# Shaping a Small Binder to the Helical Surface of FliS

## The tryptophan and its surroundings

The flagellar secretion chaperone FliS, here from Ectothiorhodospiraceae, has just one tryptophan in the chain shown, and it lies within the surface this binder covers. FliS holds flagellin subunits in the cell until they are exported.

Target: MTYANMKLNQYQQVNNQSAEYADPHRLIQMLMEGFITRTAEAKAAMERGDINAKNTAVKKACGILHGLLDSLDFDKGGELASNLASMYFYQEKTLLLGHSRNEPEKLDEVMRLMREVKAGWDGIRDQAASEPDQRQTPPPESVGSISVSG

That tryptophan is the target's W121. Around it the target offers a largely greasy helical surface, with L27, I28, L31, L80, L84, M87, L113, V117 and I124. Charged residues, among them E109, R112, E116 and R125, are interspersed.

The starting binder is a 64-residue minibinder with three helices:

Starting binder: MAFESEEEVRRRLRQLFEDAREILSDMTPEEARETLASYFNEEALLAAVRRYLLGDDDDDDDDD

The predicted pose of the binder on its target:
């Protein structure tokens, strides 16, 4: 059994277990971290002049953003989904500009931004025990209740 | 909708996550997980993980 085949089987087994305990929040964390990693690889390749490695890393980073975009349900996610999509779009545009102009500072900007996005997303994990939909209003005193602090 | 600067994007993100935390705070853990899961297509997320993080190229069915 080759090393690549062992690695593939291991990942498929993990994915099957993850599907049984599906947690979109965790899958998104993995994708955000992967985006940061691929962008860092692209920057390193850019700085050493490895055009092929740069192109490959950028393609994978963009693919991750497209996967995140494709996963959004705009009907159910509303403003949350729209704002996430805009952020992914901004990051792709900035990454591609830095890629095409060989500007590593643009890749740094994109990585900093995604690290902050991921930090905020990670913080929701404790709050992922709560509902995302805001439009349910509580009883008549709801205005005061909306500012509830827990 | 496109943001024009890193600072604007970061501010909107912070507001976004604060709003999400506040909305979710009124639910049981199970309700929040199910509601959050409904905002995303899990199959699309899994396909992206397999394709771009695990090294699969275009082979994205569950399977094998």
């Amino acid at each position: 059994m080759t090393y690549a085949n062992m690695k593939l089987n291991q990942y498929q087994q993990v994915n099957n277990q993850s599907a049984e305990y599906a947690d979109p929040h965790r899958l998104i964390q993995m994708l955000m971290e992967g985006f940061i990693t691929r962008t860092a690889e692209a920057k390193a390749a850019m700085e050493r002049g490895d055009i092929n490695a740069k192109n490959t890393a950028v393609k994978k980073a963009c693919g991750i953003l497209h996967g995140l975009l494709d996963s959004l349900d705009f009907d159910k996610g509303g403003e949350l989904a729209s704002n996430l999509a805009s952020m992914y779009f901004y990051q792709e545009k900035t990454l591609l500009l830095g890629h095409s102009r060989n500007e590593p500072e643009k890749l740094d900007e994109v990585m900093r931004l995604m690290r902050e996005v991921k930090a905020g997303w990670d913080g929701i994990r404790d709050q992922a025990a709560s509902e995302p939909d805001q439009r349910q209003t509580p009883p008549p005193e709801s205005v005061g209740s909306i500012s509830v602090s827990g | 909708m496109a943001f024009e600067s890193e600072e604007e994007v970061r501010r909107r993100l912070r507001q976004l996550f604060e709003d999400a935390r506040e909305i979710l705070s009124d639910m049981t853990p199970e309700e929040a997980r199910e509601t959050l899961a409904s905002y995303f297509n899990e199959e699309a997320l899994l396909a992206a993980v397999r394709r771009y993080l695990l090294g699969d190229d275009d082979d994205d069915d569950d399977d094998d």

Its helix 1 laid V9, L13, L16 and F17 along the target's M87, V117 and W121. F40, in the loop between helices 2 and 3, also reached W121. Helix 3 covered the target's L27 and L31. Every structure and every binding outcome described here was computed; none was measured.

Each trial made its replacements on the baseline, the best design so far, and the baseline changed only when a trial was predicted to improve on it.

## The outer contacts of the three helices

Trial 1 combined S5T, R12I and Y52L: no real change in predicted binding, so the baseline stayed as it was. S5, in the binder's N-terminal loop, only grazed the target's Y90, and T5 did the same. On helix 1, R12 had brushed the target's N83, and I12 settled against it more fully. On helix 3, Y52 had lain on the target's G63 and I64, whereas L52 touched L31 and I64. One contact was exchanged for another, which may be why little changed.

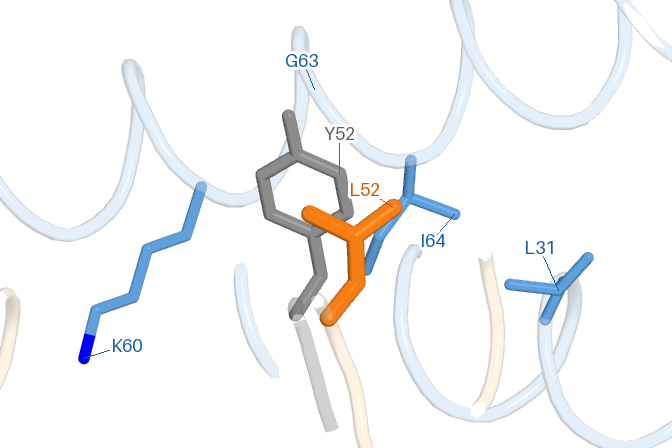
Close-up of Y52L, with the old side chain in gray, the new one in orange and the target's L31, K60, G63 and I64 in blue. Here and below, any dashes link polar atoms that lie close in one sampled model; the discussion ignores those that don't recur across predictions.

Trial 2 brought R33A and T35E, both on helix 2. Due to this pair, the interaction was predicted to be reinforced, and both replacements were carried forward. R33 had made no steady contact, while A33 sat against the target's H25 and R125. Residue 35 touched nothing steadily before or after. The whole binder shifted, and its E30 gained a salt bridge with the target's R125. Removing a positive charge near R125 plausibly helped, though the pair was not separated.

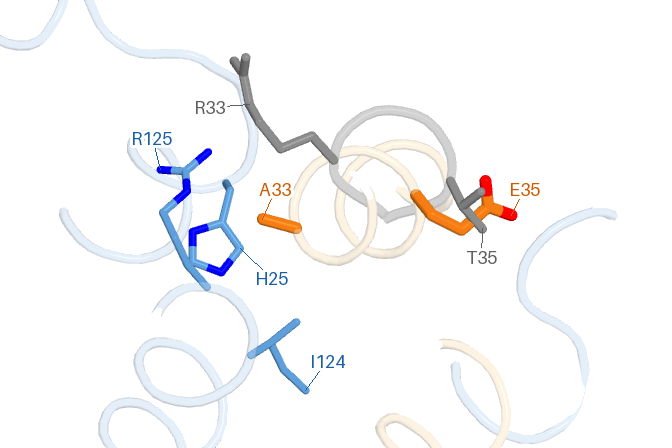
Close-up of R33A and T35E, with the old binder laid onto the new pose, near the target's H25, I124 and R125.

## The loop between helices 2 and 3, and its neighbors

Trial 3 joined A37L, N41D and A48G. Following these replacements, the target was predicted to be bound far worse than by the baseline, which was kept. A37, at helix 2, had nestled against the target's P24 and H25. N41, in the loop, had shared a backbone-to-backbone hydrogen bond with the target's S71, and A48 on helix 3 had touched L31. The model gave no reliable placement for the new binder, so its contacts cannot say which replacement did the harm.

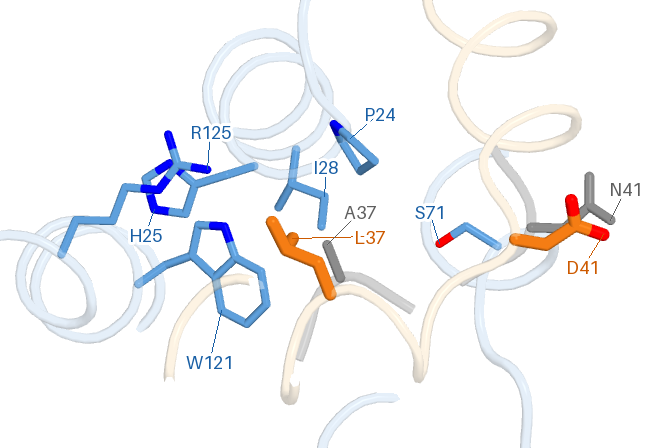
Close-up of A37L and N41D beside the target's P24, H25, I28, S71, W121 and R125.

Trial 4 changed two aromatic residues, F17Y on helix 1 and F40N in the loop. Predicted binding affinity following the pair turned out far lower, and the baseline stood. F17 had rested on the target's G120 and W121; F40 had touched I28, S71, L72, L84 and W121. Again the new complex could not be placed with confidence. Polar N40 would be expected to suit that greasy pocket poorly, but F17Y may have contributed.

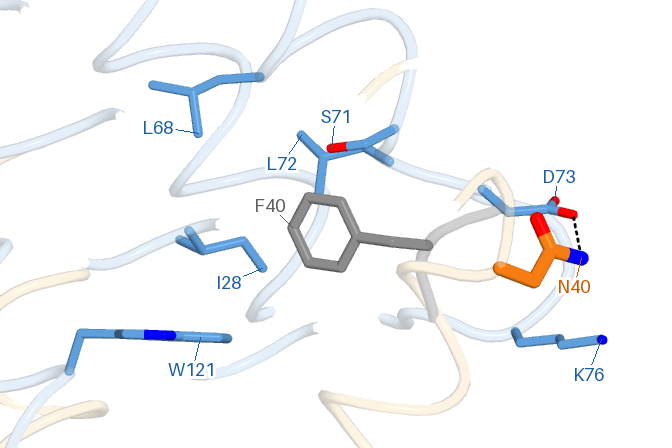
Close-up of F40N beside the target's I28, L68, S71, L72, D73, K76 and W121.

Trial 5 paired S5D with E30L. On this prediction, the two would make binding weaker, and they were not kept. In the N-terminal loop, S5 had grazed the target's Y90 and E109; D5 grazed only Y90. On helix 2, E30 had held a salt bridge with the target's R125, despite lying near the like-charged D23. L30 made no steady contact at all. Losing the charge that answered R125 is a likely reason for the drop.

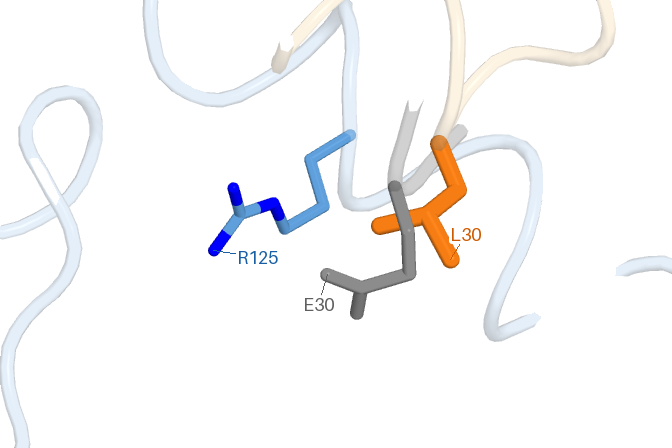
Close-up of E30L beside the target's R125.

## Helix 1 against M87, L113 and V117

Trial 6 made L13I on helix 1 and P29G at helix 2. The binder with both was predicted to outbind the baseline, and became the new one. L13 had touched the target's M87 and V117; I13 touched those and also L113 and E116. Nearby, the binder's L16 gained M87. P29 had leaned on R125, while G29 made only glancing contact with I124, R125 and Q127. The wider greasy contact of I13 may account for the gain, but P29G came with it.

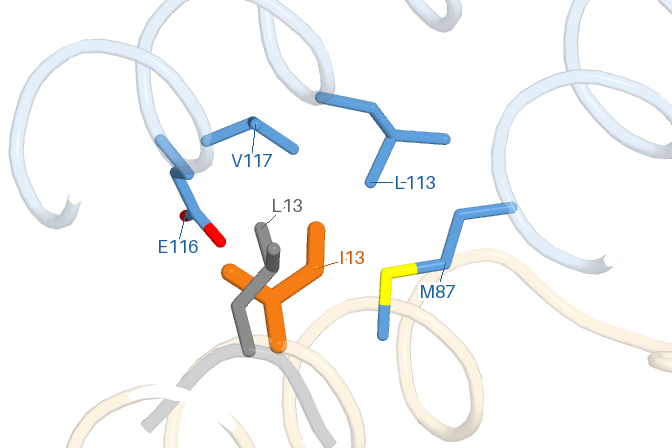
Close-up of L13I beside the target's M87, L113, E116 and V117.

Trial 7 set F40L in the loop and L53V on helix 3: a worse binder, by prediction, and the baseline was retained. L40 kept the target's I28 and W121 but gave up S71, L72 and L84. V53 kept L31 and lost M30, although the binder's V49 picked up M30. Both new side chains are smaller than the old ones, so thinner greasy cover is a reasonable inference. How much each contributed is unknown.

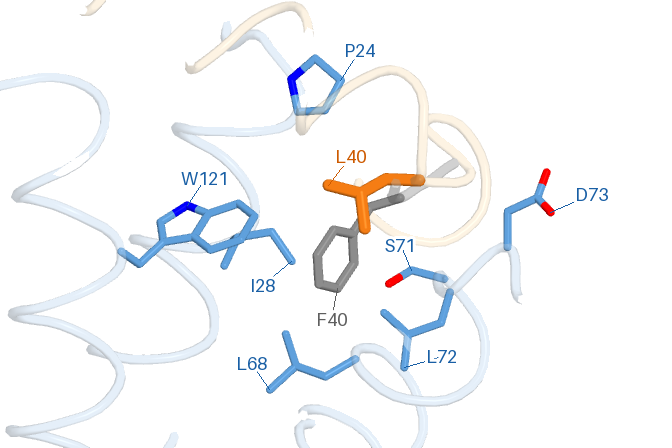
Close-up of F40L beside the target's P24, I28, L68, S71, L72, D73 and W121.

Trial 8 returned two positions to their starting residues, with I13L on helix 1 and A33R on helix 2. Due to these, the interaction was predicted to be severely undermined, and I13 and A33 stayed in the baseline. L13 held on to the target's M87 and V117 but lost L113 and E116. R33 formed a salt bridge with the target's D23, yet stood close to R125, which carries the same charge. That repulsion may have offset the new salt bridge.

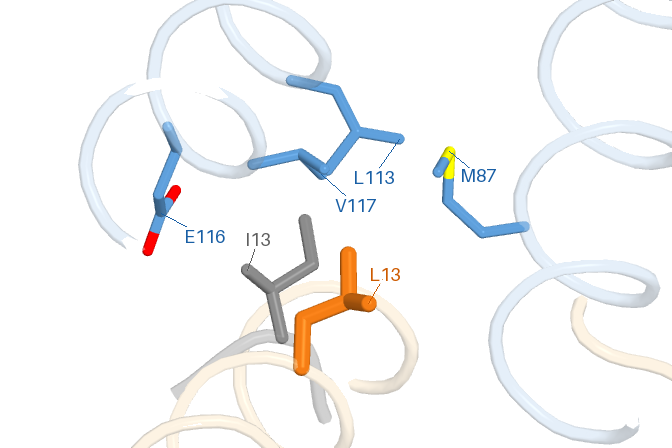
Close-up of I13L beside the target's M87, L113, E116 and V117.

## The aromatic contacts with W121

Trial 9 combined F17G, A37Y and F40N. Following them, the target was predicted to be bound far worse than by the baseline, which was left unchanged. In the baseline, F17 met the target's V117, G120, W121 and I124, A37 sat on P24 and H25, and F40 filled its place near I28, L72, L84 and W121. No dependable arrangement emerged for the variant. Two aromatic rings beside W121 were gone at once, a plausible cause, though A37Y changed too.

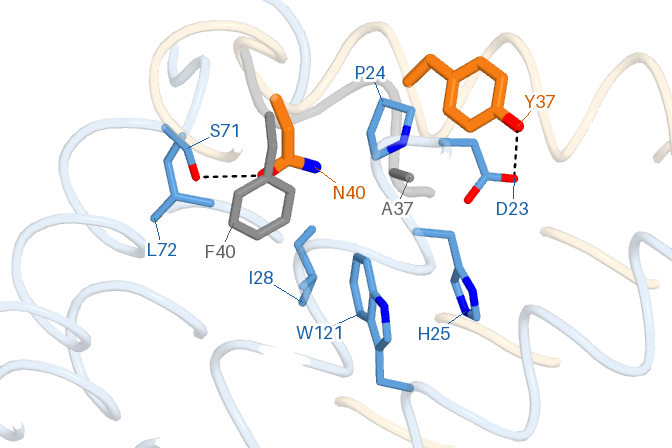
Close-up of F40N and A37Y beside the target's D23, P24, H25, I28, S71, L72 and W121.

Trial 10 placed A37L and S38Q side by side on helix 2. Predicted binding affinity following the pair turned out far lower, so neither was adopted. L37 kept the target's P24 and H25 and even added W121. Q38, like S38, merely skimmed K76. Meanwhile the binder's A33 lost R125 and its L36 lost L80. The larger L37 may have crowded its neighbors out of place, so a gained contact need not be a net gain.

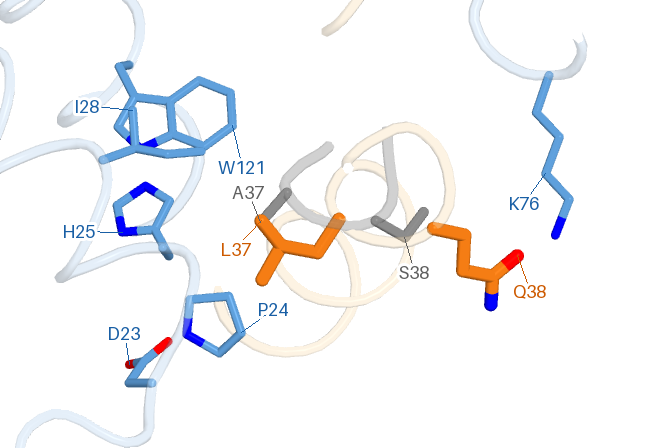
Close-up of A37L and S38Q beside the target's D23, P24, H25, I28, K76 and W121.

Trial 11 made F17M, E30Q and F40I together. On this prediction, they would make binding far weaker, and the baseline held. F17 and F40 had both been in contact with the target's W121, and E30 had formed a salt bridge with R125. The variant's own pose was too uncertain to read. M17 and I40 are greasy but not aromatic, and Q30 has no charge to offer R125; any of these losses could have mattered.

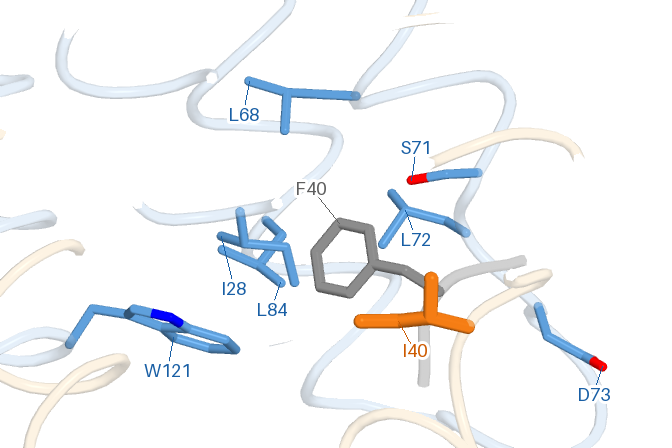
Close-up of F40I beside the target's I28, L68, S71, L72, D73, L84 and W121.

## Helix 3, and L36 on helix 2

Trial 12 changed helix 3 with L45I and Y52E. The binder with both was predicted to outbind the baseline, and the two were carried forward. L45 had touched the target's P24, L27, I28 and S71; I45 gave up P24 and took L31. E52 stayed on G63 and I64, just as Y52 had. These contacts do not clearly explain the improvement, nor show which replacement brought it.

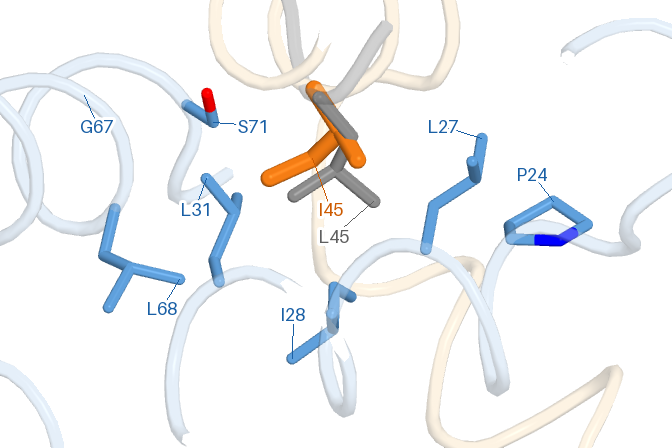
Close-up of L45I beside the target's P24, L27, I28, L31, G67, L68 and S71.

Trial 13 tried R12V on helix 1 and L36A on helix 2: a worse binder, by prediction, and the baseline remained. R12 had only brushed the target's M87, and V12 made no steady contact. L36 had covered L80, W121 and I124; A36 still met W121 and I124 but no longer L80. The shorter A36 probably buried less greasy surface, although R12V may also have played a part.

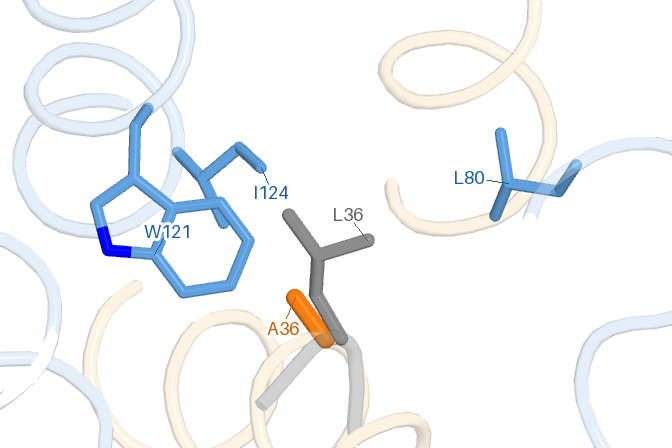
Close-up of L36A beside the target's L80, W121 and I124.

Trial 14 repeated L36A, this time with E30D, also on helix 2. Due to the two, the interaction was predicted to be undermined, and they were set aside. A36 once more lost the target's L80 while keeping W121 and I124. D30 preserved the salt bridge with R125 but no longer lay against it as E30 had. The loss of greasy bulk at position 36 is again a fair suspect.

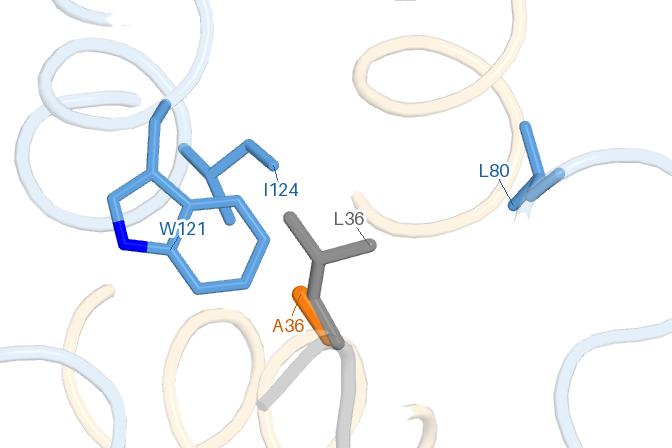
Close-up of L36A beside the target's L80, W121 and I124.

## The charged edge of helix 1, and the greasy core

Trial 15 joined R10L and A20V on helix 1 with E30D on helix 2. Following these replacements, the target was predicted to be bound better than by the baseline, and all three were carried forward. R10 had formed a salt bridge with the target's E116 but stood near the like-charged R112. L10 lay on L113 and E116 instead, while the binder's R14 moved against E116. V20 rested on I124, which A20 had barely reached, and D30 kept its salt bridge with R125. Relief from R112, with more greasy contact, may explain the gain, but the three were not separated.

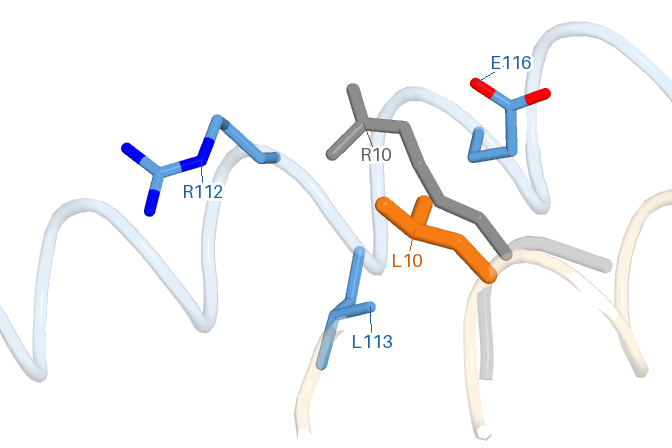
Close-up of R10L beside the target's R112, L113 and E116.

Trial 16 set V9A on helix 1 alongside L36A on helix 2. Predicted binding affinity following the pair turned out far lower, and V9 and L36 were kept. V9 had touched the target's Y90 and L113; A9 reached only L113. A36 met W121 and I124, the same residues as L36 in this baseline. Both replacements cut greasy bulk, which probably thinned the packing even where the contact partners stayed the same.

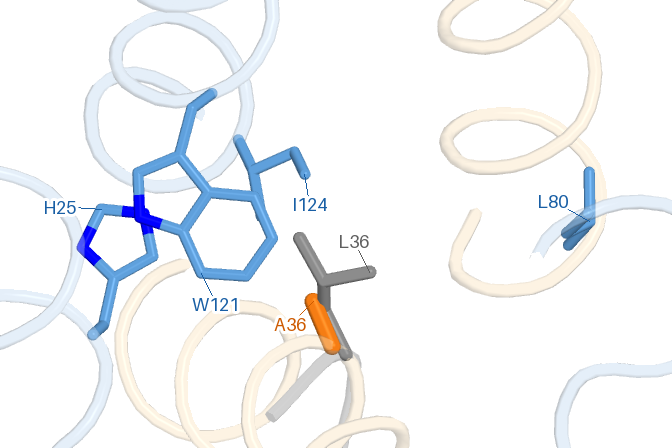
Close-up of L36A beside the target's H25, L80, W121 and I124.

Trial 17 combined R12V and L16S on helix 1 with N41S in the loop. On this prediction, the three would make binding weaker, and none was kept. R12 had a hydrogen bond to the target's N83, while V12 only lay against it. L16 had touched L80, N83, L84 and M87; S16 kept just a hydrogen bond to N83. S41 preserved both the backbone hydrogen bond and the contact with S71. Placing a small polar residue among L80, L84 and M87 is the likeliest fault.

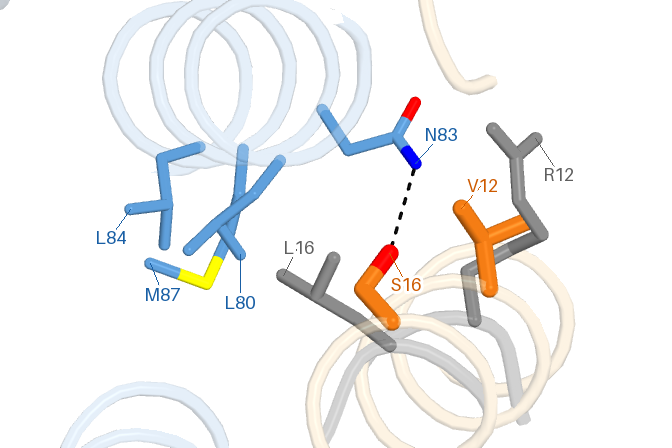
Close-up of L16S and R12V beside the target's L80, N83, L84 and M87.

Trial 18 reversed two earlier replacements, with I13L on helix 1 and I45L on helix 3. The binder with both was predicted to underperform the baseline by a wide margin, so both isoleucines stayed. L13 lost the target's L113 but kept M87, E116 and V117. L45 regained P24 while holding L27, I28 and S71. Such modest shifts in contact do not account for so large a drop.

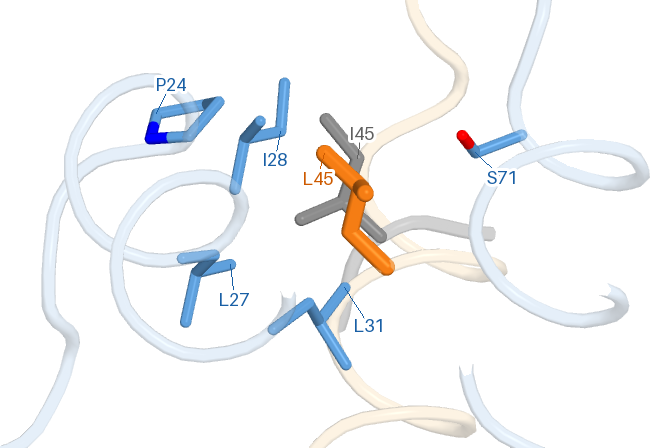
Close-up of I45L beside the target's P24, L27, I28, L31 and S71.

The best design overall was therefore the one from trial 15, predicted to bind far better than the starting binder:

Final binder: MAFESEEEVLRRIRQLFEDVREILSDMTGDEAAEELASYFNEEAILAAVRRELLGDDDDDDDDD

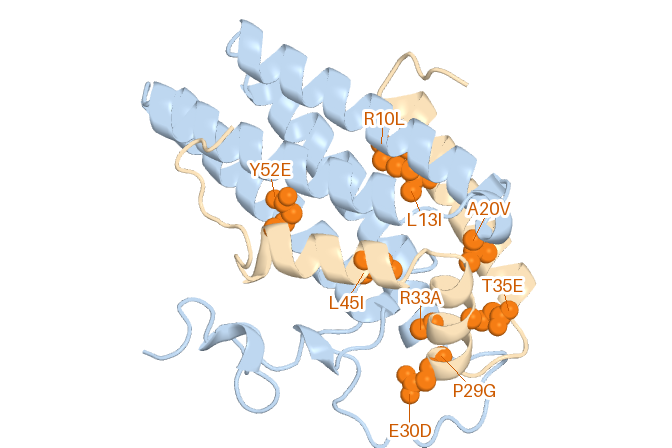
The whole final complex, with the target in pale blue, the binder in pale orange and the side chains that differ from the start as orange spheres.

## What this target wants from a binder

No replacement was tried alone, so these lessons are what the predictions favor, not proven rules.

Around the target's W121, they favor phenylalanine at binder positions 17 and 40. Tyrosine, glycine and methionine at 17 all fell in losing trials, but always together with a change at 40. At 40, asparagine, isoleucine and leucine all lost as well. L36 should keep its bulk: L36A lost with three different partners.

Along helix 1, the predictions favor greasy side chains facing M87, L113 and V117: V9, L10, I13 and L16. Isoleucine at 13 arrived in a gain, and both returns to leucine came with large losses. Avoid small or polar replacements at 9 and 16. R12 is less clear, since R12I was part of a neutral trial and R12V of two losing ones.

Near the target's R125, a negative charge at position 30 looks useful. Leucine and glutamine there accompanied losses, while aspartate appeared in one losing trial and one winning one. Position 33 favors small, uncharged alanine over arginine. Position 37 also seems to want alanine, as leucine and tyrosine there came only with large losses.

On helix 3, isoleucine at 45 and glutamate at 52 are favored as a pair, for reasons the contacts leave open. In the loop, N41 is best kept for its backbone hydrogen bond with the target's S71, though its own side chain was never tested apart from other changes.

The broad advice is to keep aromatic rings by W121 and well-fitted greasy side chains along helix 1, to answer R125 with negative charge, and to avoid bulk where the binder already sits close.